The target is a hemerythrin-like metal-binding protein from Rhodopseudomonas. Its site is a mostly helical surface that also takes in the start of the chain.

Target sequence: MTIVWKASYEIDNGIVDADHKAIIAGINEIRGLLDQEITSAKLIETIRELRALALAHFGREEQLQELLFFANQETHHLEHVQLIAELDQVIDGLSTIADTLPSAARFRLKGFFHRWILGHILTSDLEMQPYLSGAKSPTEGSEV

The starting design, a 63-residue minibinder: MEFKSKEEAIEYYRKRLAKVEKKFPELVEEILEMMSEFYDYPEFFDEFLEDAEEFIRELEAQA

This is the structural model for those sequences.
Amino acid sequence: MTIVWKASYEIDNGIVDADHKAIIAGINEIRGLLDQEITSAKLIETIRELRALALAHFGREEQLQELLFFANQETHHLEHVQLIAELDQVIDGLSTIADTLPSAARFRLKGFFHRWILGHILTSDLEMQPYLSGAKSPTEGSEV
Amino acid sequence: MEFKSKEEAIEYYRKRLAKVEKKFPELVEEILEMMSEFYDYPEFFDEFLEDAEEFIRELEAQA
Repeated sequence: MTIVWKASYEIDNGIVDADHKAIIAGINEIRGLLDQEITSAKLIETIRELRALALAHFGREEQLQELLFFANQETHHLEHVQLIAELDQVIDGLSTIADTLPSAARFRLKGFFHRWILGHILTSDLEMQPYLSGAKSPTEGSEV
Repeated sequence: MEFKSKEEAIEYYRKRLAKVEKKFPELVEEILEMMSEFYDYPEFFDEFLEDAEEFIRELEAQA
């Protein structure tokens, strides 16, 4: 049971999409762990790997947005800060659990990671498409 | 499983969850809230439903 890449997620067919695919793979790994009895320590390790991927991606995305004069740069930066804070909150909560996670916690975390990737990476980032479309940018005269 | 609307899906699962709601009222509302959030994203909704059906069966066994 995995998130599968779709054409509707495509933004640039380049660095942004490659980062998004890596983040999806990280989410799928975490969800696979949540389908079984696991220790909080193993889950934390894997979430930290996702955090590192996301943080690096957000840095690259913000640099791109600055070069593109992307209108929603500030909003996206605040969303990036919140997304990292949410991962840190999950890690902090898991650090208080010494043993395996109960099924209710596993179910809630599955929903959390779906919300996490949907809320920005697979939806909000689509706002960059018009800035990266060569056909739209030249023909429409992309303006502020 | 296919529904004609978000409201139809929520009504269907609220009826099914009625038998566990007395014991697990907060979990029932969390399930329905997530269902509402994911309905408009079909692949996420399908994965959510598989997760939810499995978890609902666990709740039913405990009720």

All structures and binding changes here are computed predictions, not observations. Each round tests one substitution in the binder against the working design, the best so far.

Is Phe44→Ser predicted to weaken binding? Yes, greatly. Phe44, in the binder's third helix, lies against the target's Ile3, His114, Ile117, Leu118 and Leu122. Serine is probably too small and polar to cover this largely hydrophobic patch, and the variant cannot be placed reliably.

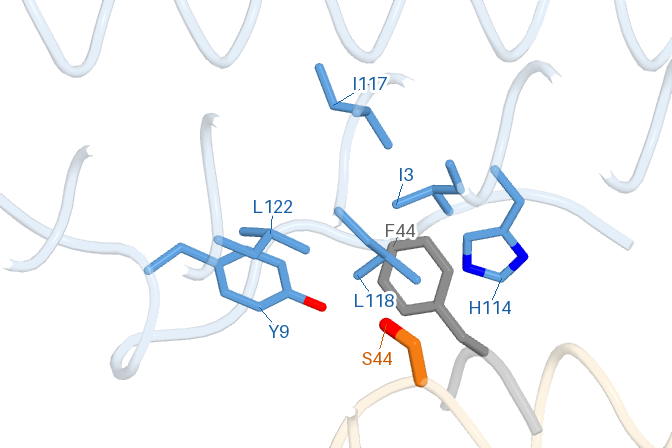
Phe44→Ser near target Ile3, His114, Ile117 and Leu118, with the old side chain gray, the new one orange and target residues blue. The close-ups each come from a single predicted structure, whose polar contacts are dashed; a bond that most other predictions lack is treated as absent in the text.

Does Asp51→Gly favour or disfavour modelled binding? It strongly disfavours it. Asp51, also in the third helix, forms salt bridges with the target's Arg31 and Lys110 and touches Phe107. Glycine leaves the binder's position uncertain, plausibly because those charge pairs are gone.

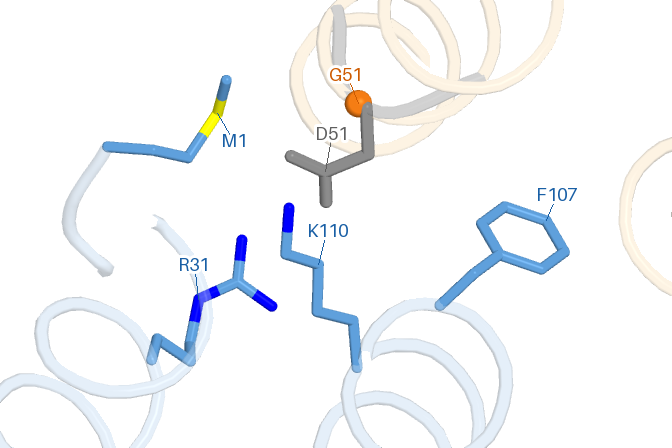
Asp51→Gly beside target Arg31, Phe107 and Lys110.

Would the Ile31→Arg variant be expected to lose grip on the target? Yes, its predicted grip loosens sharply. Ile31 reaches from the second helix to the target's Phe107. No dependable complex emerges with arginine, whose length and charge likely suit this nonpolar contact poorly.

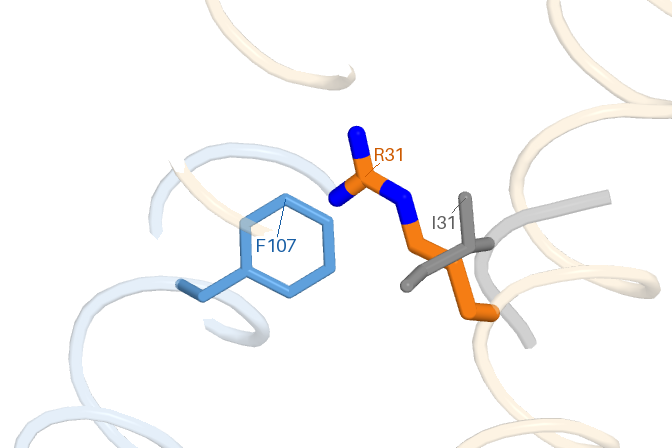
Ile31→Arg, overlaid on the earlier pose, beside target Phe107.

Should Phe55→Ser be considered a downgrade from the working design? Yes, a large predicted downgrade. Phe55, in the third helix, covers the target's Ala104 and Phe107. Serine offers little surface in place of the ring, which may explain why the variant has no clear placement.

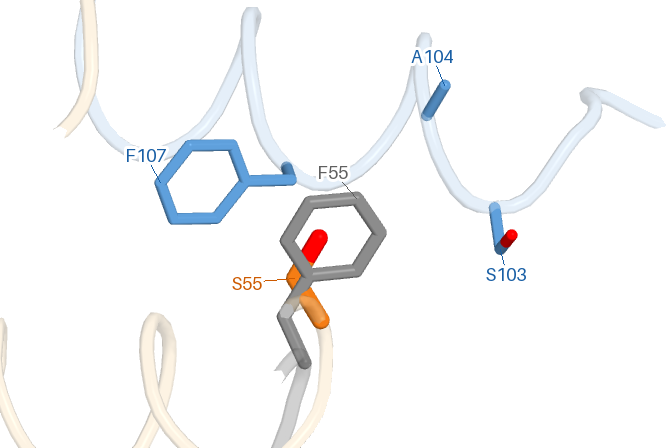
Phe55→Ser near target Ser103, Ala104 and Phe107.

Does Ala52→Asp weaken computed binding? Yes, severely. Ala52 sets its methyl group against the target's Phe107 from the third helix. Aspartate leaves the docking unresolved, perhaps because a larger, charged group is hard to bury there.

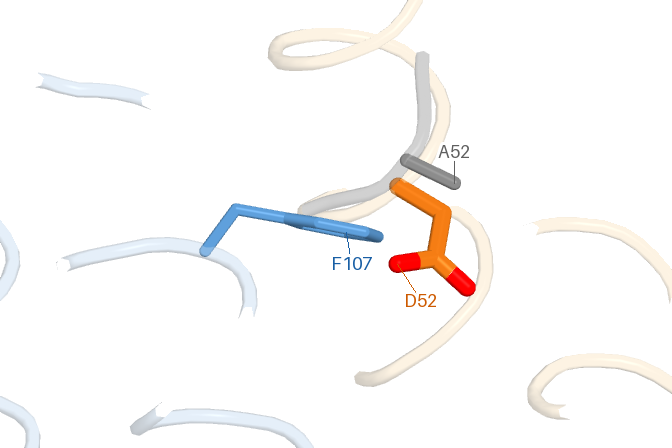
Ala52→Asp, superimposed on the earlier pose, beside target Phe107.

Does Ala52→Tyr help or hinder predicted binding? It hinders it greatly. Alanine's contact with the target's Phe107 again gives way to an uncertain complex. Since an aromatic ring fares like an acid, the space probably accommodates only a small side chain.

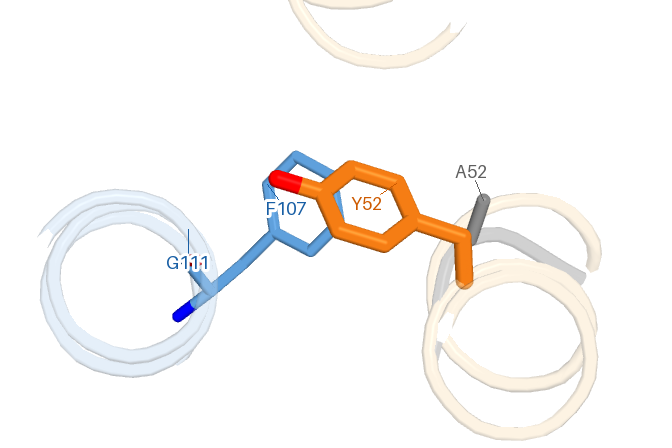
Ala52→Tyr, overlaid on the earlier pose, near target Phe107 and Gly111.

If the Glu43→Asp variant were made, would its grip be expected to loosen? No, the prediction is a tighter grip. Glu43, early in the third helix, only grazes the target's Val4, Lys6 and Tyr9. Aspartate rests against Lys6 and forms a salt bridge with it, so the shorter side chain seems to position the same charge better. Asp43 joins the working design.

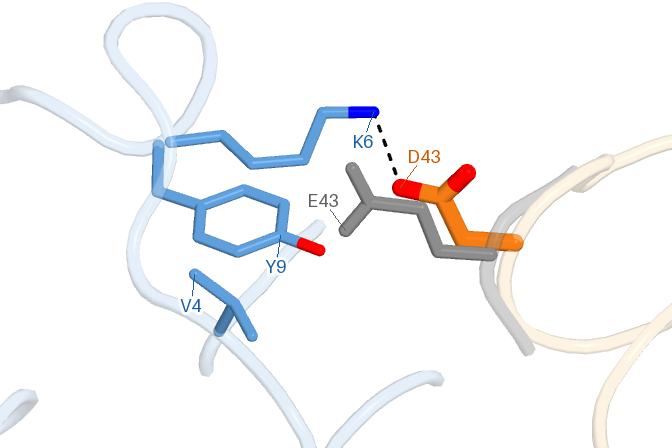
Glu43→Asp near target Val4, Lys6 and Tyr9.

Is Asp51→Gln a step down from the working design? Yes, a steep one by prediction. Aspartate here touches the target's Met1, Phe107 and Lys110 and pairs with the charges of Arg31 and Lys110. Glutamine merely leans on Lys110, while the binder's Phe38 trades Leu118 for Gly111. Polarity apparently cannot replace the negative charge.

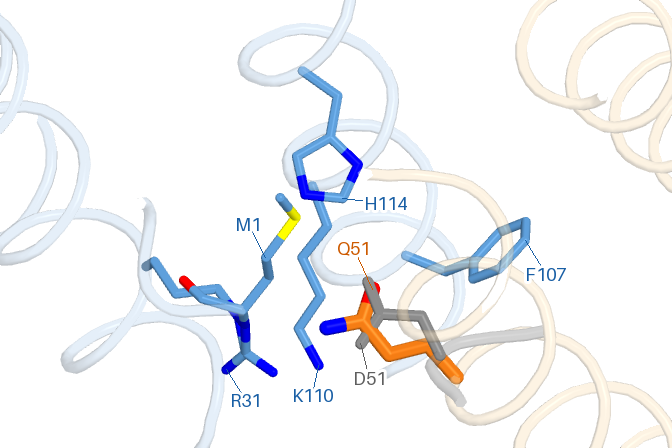
Asp51→Gln among target Met1, Arg31, Phe107 and Lys110.

Is Glu47→Leu expected to weaken binding? No, it strengthens it in the model. In the working design, Glu47 of the third helix touches the target's Met1 and His114 without a salt bridge. Leucine keeps these neighbours and adds Thr2, Ile3 and Arg31, suggesting that nonpolar bulk fills this spot better.

Elsewhere in the binder, Glu50 gains a hydrogen bond to the target's Met1 backbone, and Phe38 gains contact with Gly111 as Met34 loses it. Leu47 is carried forward alongside Asp43.

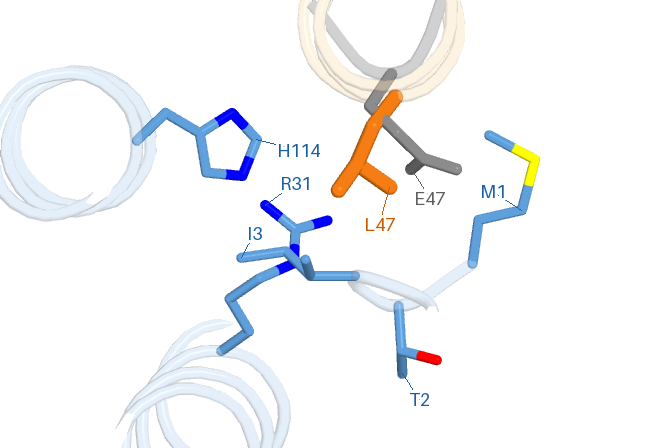
Glu47→Leu among target Met1, Thr2, Ile3, Arg31 and His114.

Does Phe38→Tyr favour or disfavour computed binding? It disfavours it heavily. Phe38, in the second helix, nestles among the target's Gly111, His114, Arg115 and Leu118. Tyrosine stays against His114 and Arg115 and hydrogen-bonds to the Gly111 backbone, but loses Leu118. The new bond apparently does not make up for the disturbed hydrophobic fit.

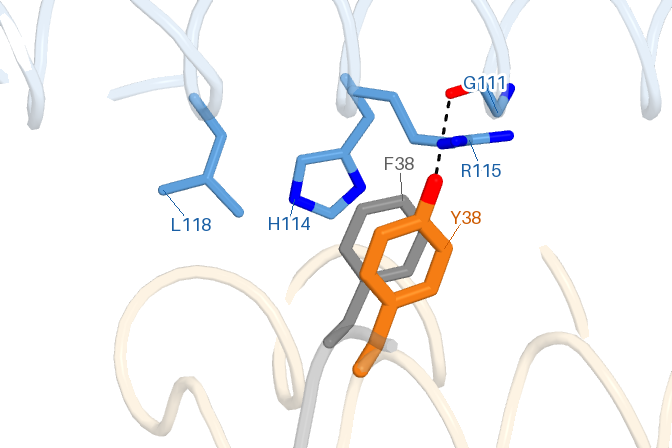
Phe38→Tyr among target Gly111, His114, Arg115 and Leu118.

Would Glu58→Pro loosen the modelled grip? Yes, by a wide margin. Glu58, late in the third helix, hydrogen-bonds to the target's Ser103. Proline makes no lasting contact, and the binder sits differently. Because proline also disrupts helices, the lost bond may not be the whole cause.

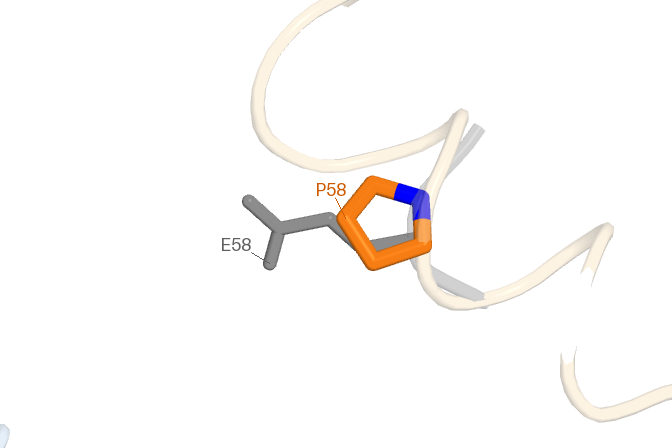
Glu58→Pro, with the earlier binder overlaid on the variant's pose and no target residue close enough to draw.

Should Ile31→Thr count as a downgrade? Yes, it is predicted to be one, though milder than arginine. Threonine still touches the target's Phe107, but the binder's Glu37 no longer lies against Arg115, nor its Phe38 against Gly111. A smaller, more polar side chain may support the second helix less well.

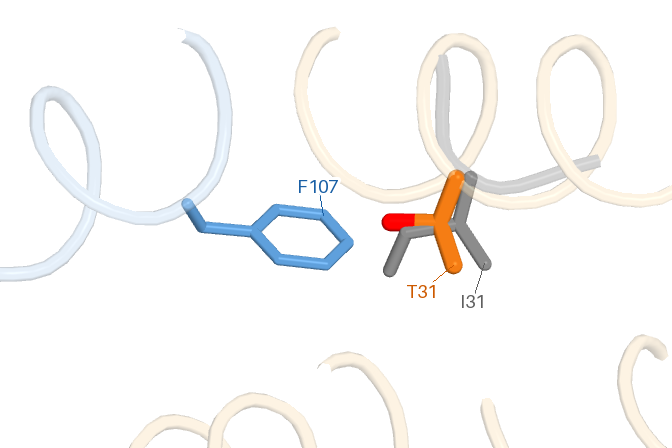
Ile31→Thr beside target Phe107.

Does Phe44→Gln weaken predicted binding? Yes, markedly. Glutamine hydrogen-bonds to the target's Tyr9 and His114 and still touches Leu118, and the binder's Glu54 gains a salt bridge with Lys110. However, the ring's contacts with Ile3 and Ile117 vanish. As with serine, a polar group seems a poor replacement for hydrophobic cover.

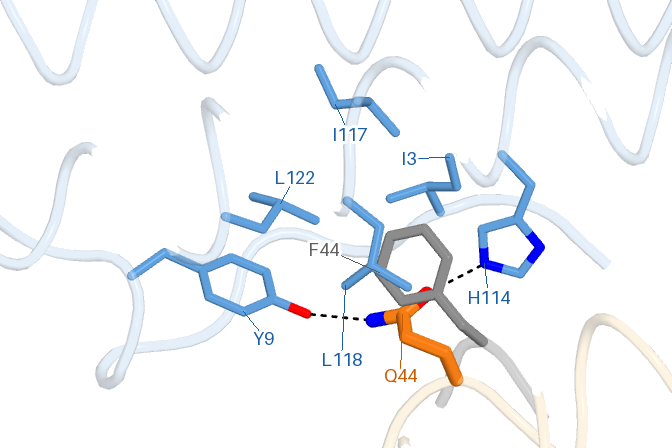
Phe44→Gln near target Ile3, Tyr9, His114, Ile117 and Leu118.

Does Leu47→Ile favour or disfavour modelled binding? Neither, it seems. Isoleucine keeps the target's Met1, Ile3 and His114 while giving up Thr2 and Arg31. Nonpolar character may therefore matter more here than exact shape. The working design retains leucine.

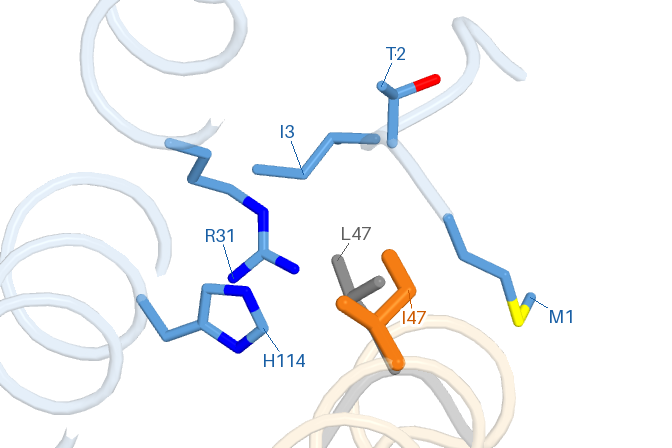
Leu47→Ile among target Met1, Thr2, Ile3, Arg31 and His114.

Would the Phe38→Gly variant be expected to lose its hold? Yes, its computed hold slackens greatly. Glycine keeps no steady contact where the ring met the target's Gly111, His114, Arg115 and Leu118. The binder's Glu37, Leu47 and Glu50 also lose contacts, although its Asp43 gains a hydrogen bond to Tyr9. The ring probably helps seat the wider interface.

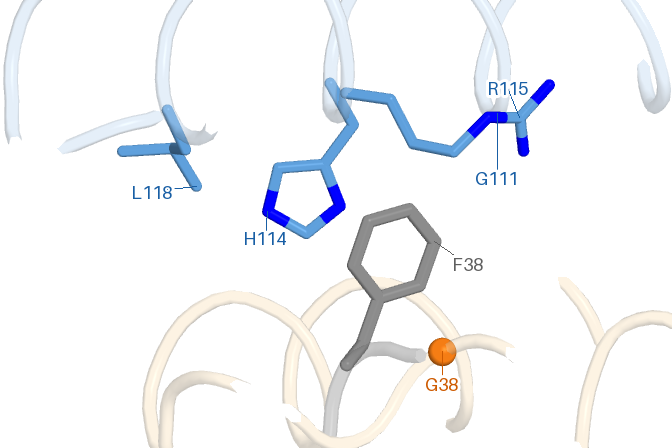
Phe38→Gly near target Gly111, His114, Arg115 and Leu118.

Is Phe38→Arg a downgrade from the working design? Yes, a major one in the prediction. Arginine leaves the ring's niche and touches the target's Thr123 instead. The binder's Phe44 gains a backbone hydrogen bond to His114, but its Glu37 loses the salt bridge to Arg115 and its Glu50 the bond to Met1. A positive charge is likely unwelcome in a niche bordered by Leu118 and Arg115.

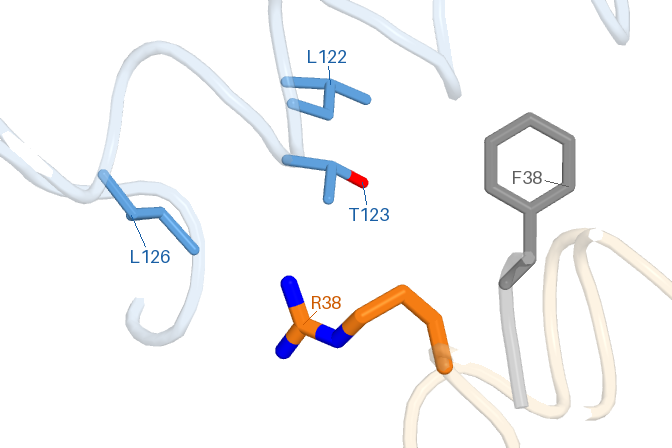
Phe38→Arg, with the earlier binder superimposed on the variant's pose, near target Leu122, Thr123 and Leu126.

Is Phe48→Tyr predicted to weaken binding? Yes, it is. Phe48 meets the target's Phe107 from the third helix, and tyrosine keeps that contact while adding Gly111. The binder's Met34 shifts from Phe107 to Gly111 and Arg115, its Tyr41 gains Thr123, and its Glu37 and Phe38 lose some packing. These exchanges do not clearly explain the decline, though the hydroxyl may crowd its neighbours.

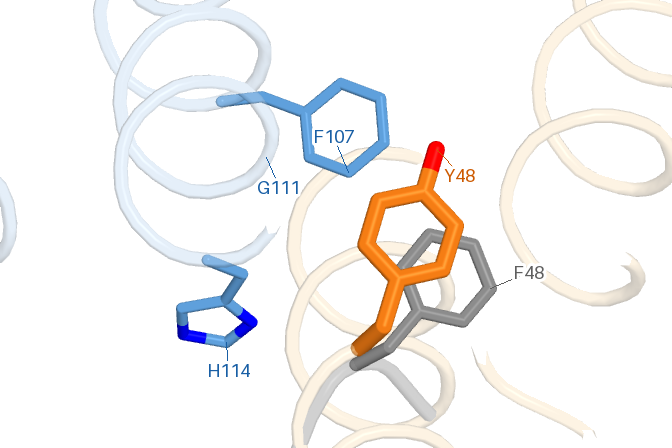
Phe48→Tyr near target Phe107, Gly111 and His114.

Does Asp51→Trp favour or disfavour predicted binding? It disfavours it strongly. Bulky, neutral tryptophan cannot reproduce aspartate's salt bridges to the target's Arg31 and Lys110, and no trustworthy complex results. Together with glycine and glutamine, this points to a need for negative charge.

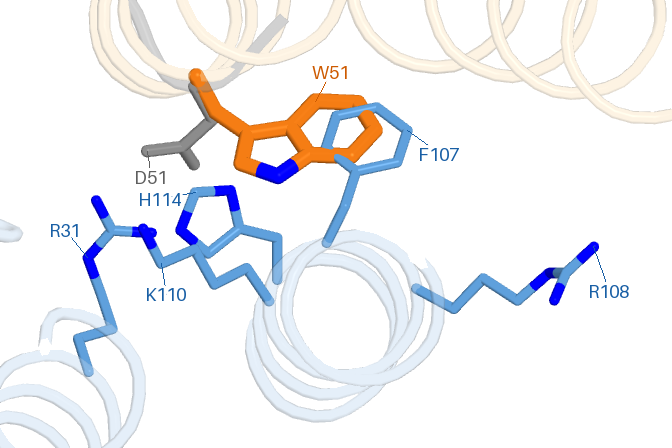
Asp51→Trp, overlaid on the earlier pose, near target Arg31, Phe107 and Lys110.

The best design overall carries Glu43→Asp and Glu47→Leu. It is predicted to be far better than the starting design, and its interface is modelled with confidence.

Final sequence: MEFKSKEEAIEYYRKRLAKVEKKFPELVEEILEMMSEFYDYPDFFDLFLEDAEEFIRELEAQA

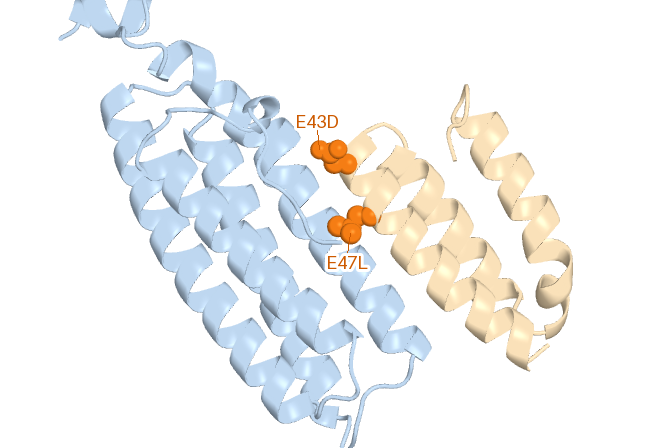
The whole final complex, with the target pale blue, the binder pale orange and the side chains that differ from the start as orange spheres.

The predictions favour a hydrophobic centre on the binder. Phenylalanine suits position 38, between the target's Gly111 and Leu118, and position 44, over Ile3, Ile117 and Leu118. Leucine or isoleucine suits position 47, beside Met1, Ile3 and His114. Around the target's Phe107, the preferred binder residues are Ile31, Phe48, Phe55 and a small Ala52.

At the edges, the predictions favour acids that reach the target's positive charges: Asp51 for Arg31 and Lys110, and Asp43 for Lys6. The binder's Glu30 and Glu37 likewise pair with Arg108 and Arg115, though neither was varied.

They argue against neutralising Asp51, enlarging Ala52, placing proline at position 58, or making the central side chains polar. Even one added hydroxyl on Phe38 or Phe48 lowers predicted binding, and new hydrogen bonds at positions 38 and 44 do not appear to repay the hydrophobic contact they replace.